Designing a minibinder for a glutaredoxin family protein

A histidine on one of the target's helices sits amid the side chains of the starting binder, with an isoleucine and a lysine about a turn away. The target is a glutaredoxin family protein from an Acidobacteriota bacterium, and the binder is a helical protein of 63 residues. Nothing here is measured: the structures are computed, and each edit's effect is inferred from how a model rates the interface.

Target sequence: MSHLTCQFIYNSAQRETPLPSSGFAIDLAHQPQSAHQLIKLGFSPRKDLPIVLLTDAAGKLRVVGLRLSPEEAELLVHGRAFAQGELMLYSATWCPECRRVKERLAEAEIPYAEVDLDTDVRAEALVIEHSGGRRVVPTLKFDDRLYVFNPDPSLLARLLDSAPPVPALDGNPGGS

Starting binder: STQEERYMREFLRIKMKDYSKSQLRNIKRRHKLKSDKELYEWLKENYAMDFEYWLKKKRAREQ

In silico complex, binder last:
Amino acid sequence: MSHLTCQFIYNSAQRETPLPSSGFAIDLAHQPQSAHQLIKLGFSPRKDLPIVLLTDAAGKLRVVGLRLSPEEAELLVHGRAFAQGELMLYSATWCPECRRVKERLAEAEIPYAEVDLDTDVRAEALVIEHSGGRRVVPTLKFDDRLYVFNPDPSLLARLLDSAPPVPALDGNPGGS
Amino acid sequence: STQEERYMREFLRIKMKDYSKSQLRNIKRRHKLKSDKELYEWLKENYAMDFEYWLKKKRAREQ
Repeated sequence: MSHLTCQFIYNSAQRETPLPSSGFAIDLAHQPQSAHQLIKLGFSPRKDLPIVLLTDAAGKLRVVGLRLSPEEAELLVHGRAFAQGELMLYSATWCPECRRVKERLAEAEIPYAEVDLDTDVRAEALVIEHSGGRRVVPTLKFDDRLYVFNPDPSLLARLLDSAPPVPALDGNPGGS
Repeated sequence: STQEERYMREFLRIKMKDYSKSQLRNIKRRHKLKSDKELYEWLKENYAMDFEYWLKKKRAREQ
């Protein structure tokens, strides 16, 4: 398994926050200048905490988790995920790694929407910003809380073992 | 205060040097900010603690 460095970012002045069992904890109440890093990635230190960042040995951001529960944070600091909600796949026209991910999702019968970065300027800007400056494909987004940037097969398998929720089947969401 | 507002403008000017014009547009779009005035207020809120830290250091150095 590839080694990932974990940062857990929170704000004790904002709310009481249990710390996960691993990772480098950063408390914005004591290191407030770290807010700049989060804002540069497109996140809000006010609204998106706590955050986990997983970075590989080459210094590339691989996983971002936002607004995490203690249970979700504990999973992420160990390289596991809480793949919940709607899945969006950010891809490109020619992309062997994207094909591999699509095959794995199809095999697992996991539904997803796809956005092609070659034709969607806003999606491209989002991926570049949230990844720390890279136009990276494939990128997986679960709702707007978990981002995964070009996962290797081992990381992808661990993320998918936390089976995504079945798409909601309700009788009347618009008529409530 | 007027002095604190001038310091806030100075602080944000320094921080915004790390942003391209496209990055600032992306912040506005992502956070549904309709104007540069709304962007400025959003930055003030999200940088508030960093600003207070910076201001304390600035005042200590200027004594």

Each mutant is made from, and compared with, the working design, which is the best so far. Edits always refer to binder residues.

1. What does Y19→L do in the loop after the binder's first helix? Result: The mutant is predicted to bind worse. Y19 rests against target H36 and K40, whereas with leucine the model cannot place the binder reliably. The smaller side chain may cover too little of that surface in this setting. The starting design stays.

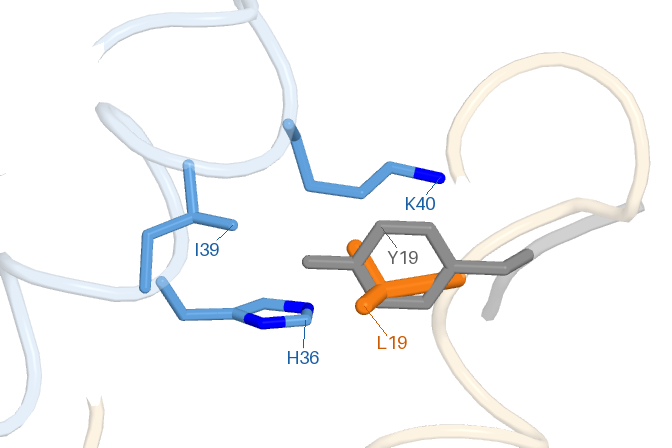
Y19→L overlaid on the earlier pose near target H36, I39 and K40, with the old side chain gray, the new one orange and target residues blue. Dashes in these pictures mark polar contacts in a single prediction; the text goes by what most predictions agree on, which may be fewer bonds.

2. What about Y19→L + M49→E + Y53→E, which adds edits in the third helix? Result: Predicted affinity increases greatly. L19 reaches target I39 as well as H36 and K40. Binder residue 49 trades contact with target A29 for a hydrogen bond to N11, and residue 53 keeps P32 but leaves Q33. Elsewhere, binder D18 swaps a backbone hydrogen bond to target K40 for a salt bridge, binder Q23 engages K40 and E129, and binder R30 loses its bridge to E129. Since Y19→L alone lowers computed binding, the gain seems to need one or both glutamates, but no single edit can take the credit. This becomes the working design.

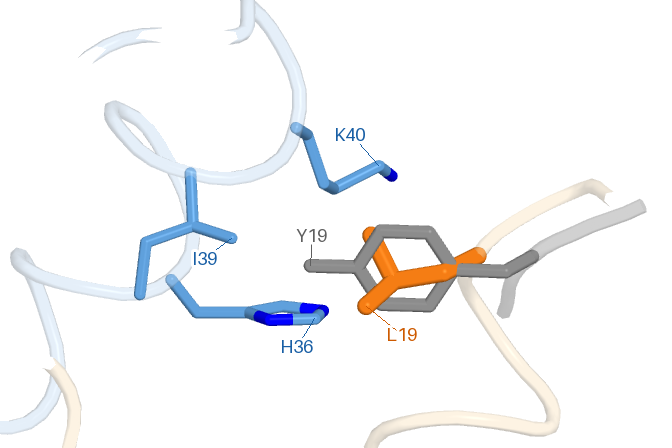
Y19→L beside target H36, I39 and K40.

3. How does H31→F + E45→D + D50→N fare? Result: Computed binding goes down sharply, and no dependable pose emerges. Binder H31 hydrogen-bonds to the backbone of target G42, which a phenylalanine side chain cannot do. Aspartate shortens the reach of binder E45 toward target R46, and asparagine removes a charge beside target P32 and Q33. Any of these could be responsible.

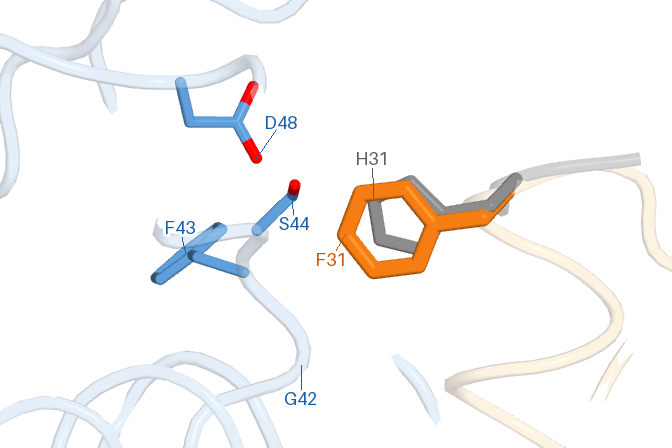
H31→F overlaid on the earlier pose near target G42, F43, S44 and D48.

4. What happens with N46→H in the third helix? Result: This edit is expected to reduce affinity greatly. Binder N46 fits along the target's S44–P45–R46 loop, hydrogen-bonding to S44 and the backbone of R46. With histidine the binder's placement becomes uncertain, perhaps because a bulkier ring cannot reproduce the amide's bonding geometry.

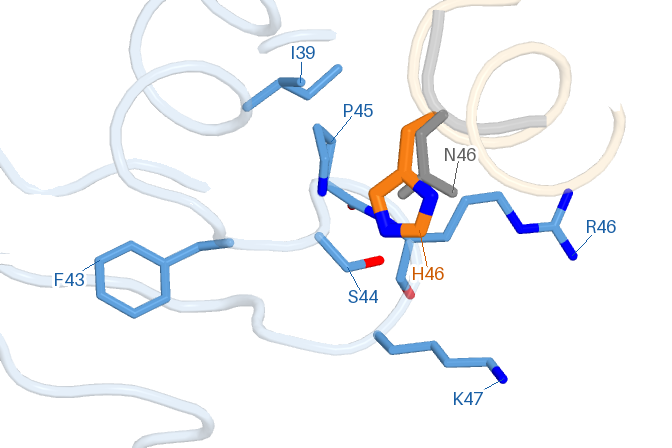
N46→H overlaid on the earlier pose near target S44, P45 and R46.

5. What follows from R30→K in the second helix? Result: The mutant is predicted to bind far worse. Binder R30 lies against target F43 and forms a salt bridge with D48, despite the like charge of target R67 nearby. Lysine keeps the positive charge but yields no settled complex, suggesting that arginine's reach and flat, multiply bonding tip matter.

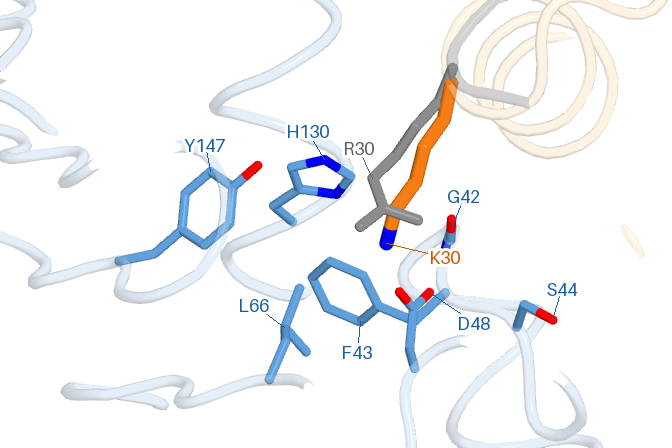
R30→K overlaid on the earlier pose near target F43 and D48.

6. And R30→Q, a neutral residue at that position? Result: Predicted affinity decreases steeply, again without a trustworthy pose. Glutamine would remove any repulsion from target R67, but also the salt bridge to D48. Together with the lysine mutant, this points to a need for arginine's shape and charge combined.

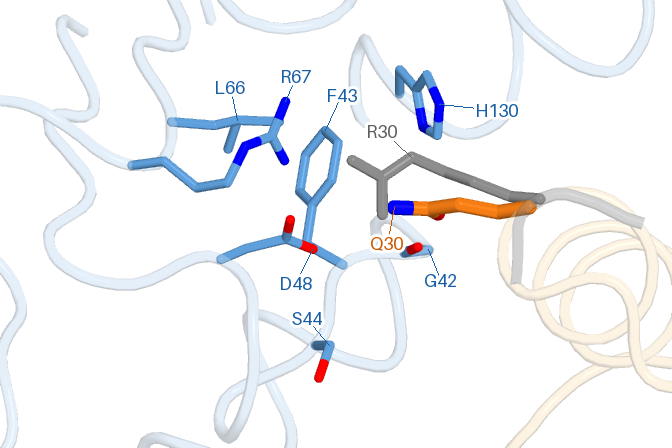
R30→Q overlaid on the earlier pose near target F43, D48 and R67.

7. What does E45→A do in the third helix? Result: Computed binding falls a long way. Binder E45 leans on target R46 and pairs with its charge. Alanine offers neither the length nor the charge, which may be why the model finds no clear way to dock the mutant.

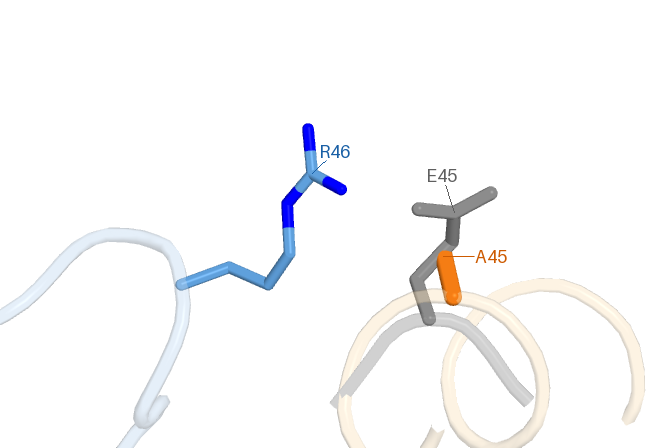
E45→A overlaid on the earlier pose beside target R46.

8. How does E49→Q compare? Result: A large reduction in affinity is expected. Glutamine keeps the hydrogen bond to target N11, so the local contact does not explain the drop. The losses lie elsewhere: binder N26 no longer bonds to the backbone of target A125, and binder E45 and N46 lose close contact with target R46 and S44, respectively.

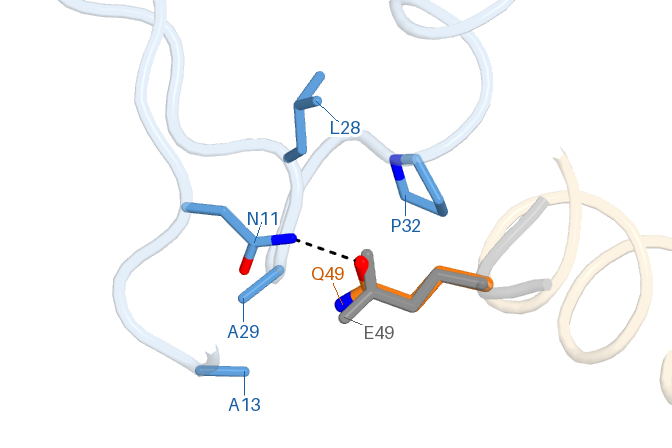
E49→Q near target N11, A13 and P32.

9. What is the effect of N26→Y in the second helix? Result: The mutant is predicted to bind much worse and has no reliable pose. Binder N26 nestles against a target helix, hydrogen-bonding to E129 and the backbone of A125. Tyrosine is probably too large to take the place of this compact amide.

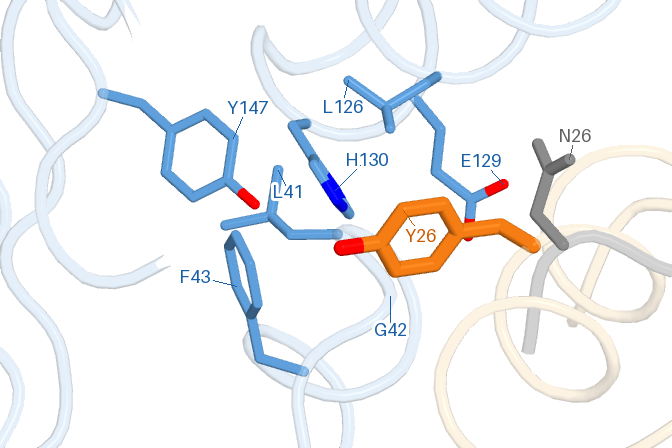
N26→Y overlaid on the earlier pose near target L126, E129 and H130.

10. What about L19→E in the loop? Result: Predicted affinity decreases markedly, and the binder's position is left in doubt. L19 covers target H36, I39 and K40. Although glutamate might pair with the lysine, it would put a charge against the isoleucine, where a hydrophobic side chain, as leucine and tyrosine largely are, seems better suited.

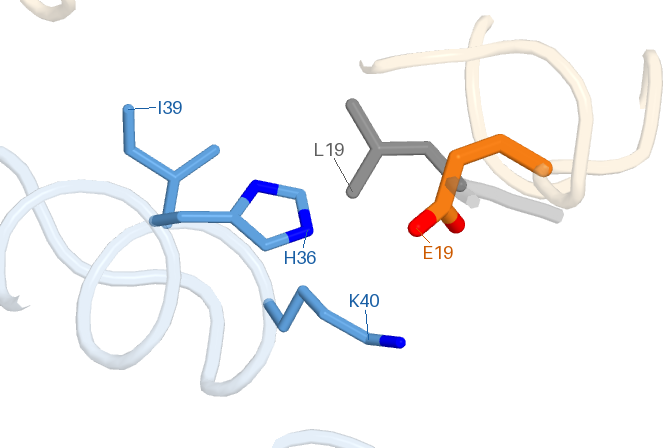
L19→E beside target H36, I39 and K40.

11. What happens with E45→Q? Result: Computed binding goes down heavily, with no convincing complex. Glutamine is about the size of glutamate but cannot form the salt bridge to target R46. As alanine also fares poorly, the negative charge is the likely requirement.

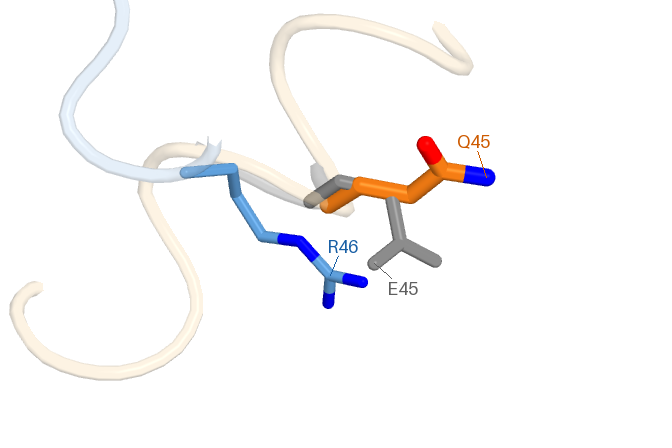
E45→Q overlaid on the earlier pose beside target R46.

12. How does E49→Y fare? Result: This edit is expected to enhance affinity. The hydrogen bond to target N11 gives way to contact between the tyrosine and target A13, while binder E45 keeps its salt bridge to target R46 but lies less snugly against it. The ring may supply useful nonpolar contact that glutamate and glutamine lack, and a charge here appears dispensable. The mutant becomes the working design.

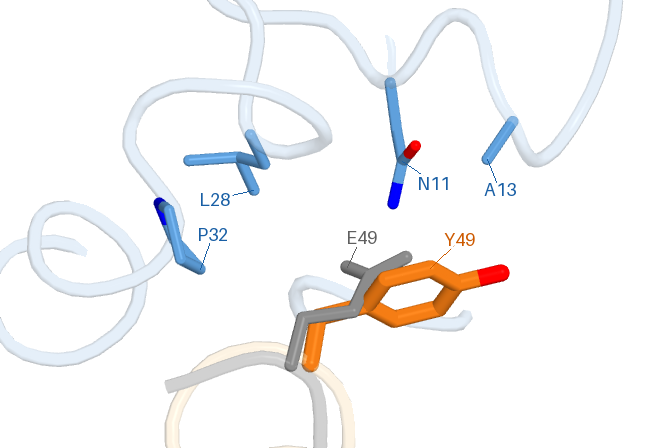
E49→Y near target N11, A13, L28 and P32.

13. What does E53→M do, further along the third helix? Result: Predicted affinity decreases greatly, and the model cannot settle on a pose. Binder E53 touches only target P32, which methionine could plausibly do too, so the contacts leave this outcome unexplained.

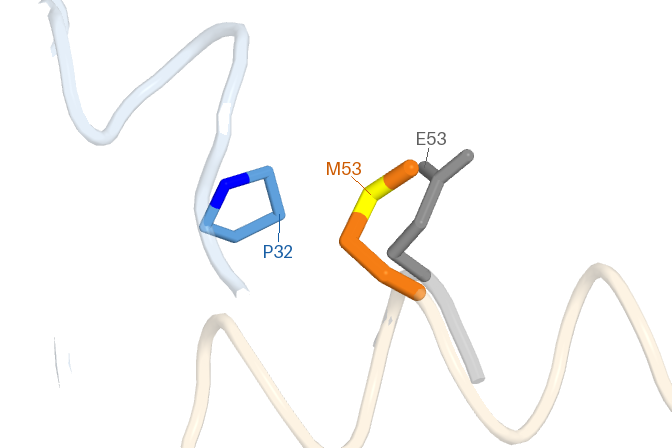
E53→M overlaid on the earlier pose beside target P32.

14. What follows from L24→F + N26→R + D50→E? Result: The mutant is predicted to bind far worse. Binder residue 24 makes no consistent target contact in either form, and residue 50 stays against target P32 and Q33. R26 gains a salt bridge to target E129 but gives up the hydrogen bond to the backbone of A125, and binder R30 loses a bridge to target D144. These losses may outweigh the new charge pair, though the edits cannot be judged separately.

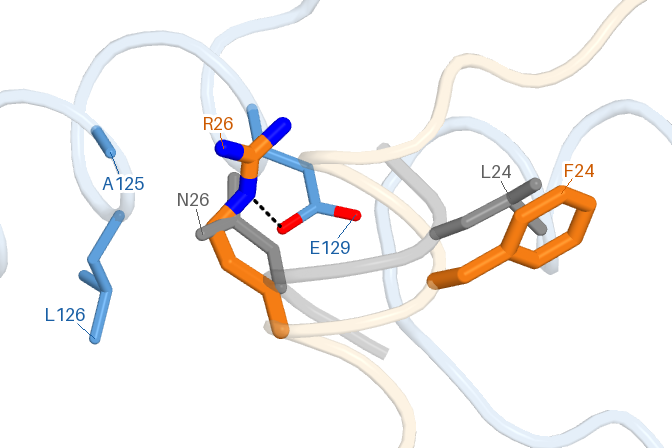
N26→R and L24→F, with target A125, L126 and E129.

15. What about Q23→H + H31→Y + N46→T? Result: Computed binding drops sharply, leaving no credible pose. Binder Q23, H31 and N46 hydrogen-bond to the target backbone at K40, G42 and R46, respectively. The replacements are all capable of hydrogen bonding, but their different shapes may miss those partners. Which edit matters most is unknown.

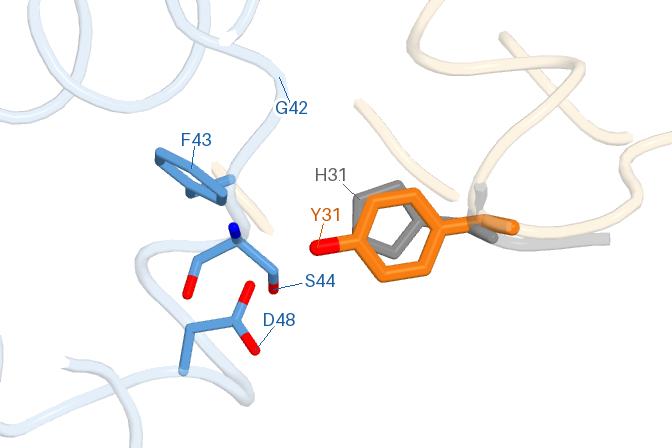
H31→Y overlaid on the earlier pose near target G42, F43 and S44.

16. How does Y47→E in the third helix compare? Result: Predicted affinity decreases. Glutamate keeps the hydrogen bond to target H36 and still touches H36 and I39. Binder N46 gains contact with target I39, while binder Y49 shifts from target A13 to A35 and the backbone of P45. An aromatic ring may suit the isoleucine better than a charge does, although the retained contacts make that uncertain.

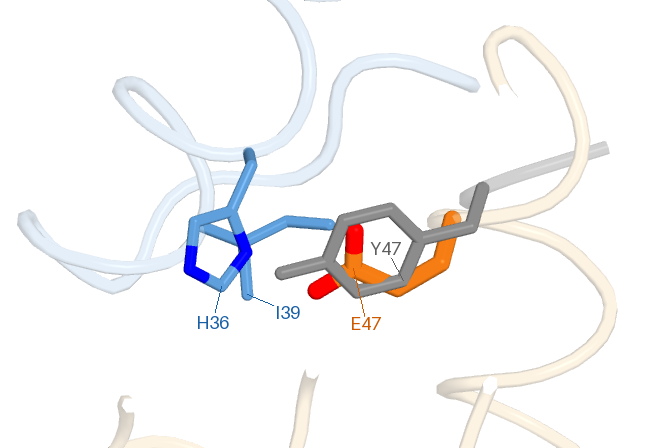
Y47→E beside target H36 and I39.

The best design overall is mutant 12, which carries Y19→L + M49→Y + Y53→E relative to the start. It is predicted to bind far better than the starting binder, and its interface is modelled with confidence.

Final binder: STQEERYMREFLRIKMKDLSKSQLRNIKRRHKLKSDKELYEWLKENYAYDFEEWLKKKRAREQ

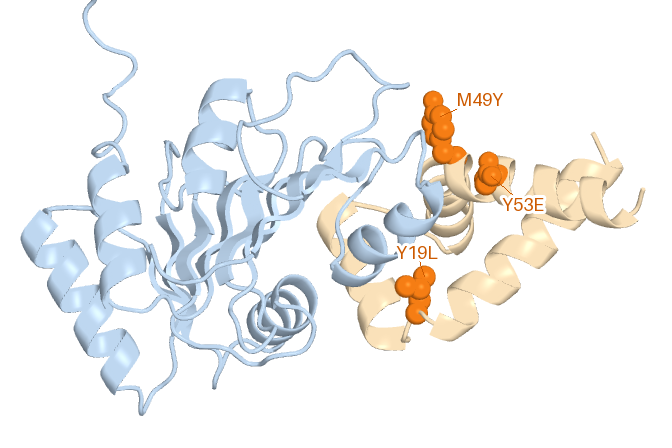
The final complex, with the target pale blue, the binder pale orange and side chains that differ from the start as orange spheres.

What does this target want from a binder? Around target H36, I39 and K40, the predictions favor largely hydrophobic side chains at binder positions 19 and 47 over glutamate, with binder D18 nearby to pair with K40. Leucine at 19 is favored only in company with the edits at 49 and 53. Along the target loop from G42 to D48, they favor arginine at binder 30, glutamate at 45 and asparagine at 46. Binder Q23 and H31 also bond to the target backbone, though neither is tested alone. Against target A125 and E129, the preference is for a compact asparagine at binder 26. Tyrosine does best at binder 49, beside target A13, and glutamate beats methionine at 53, beside target P32.

The predictions argue against neutralizing binder E45, enlarging binder N26 or N46, and trusting that a similar side chain, such as lysine for R30, will do the same job.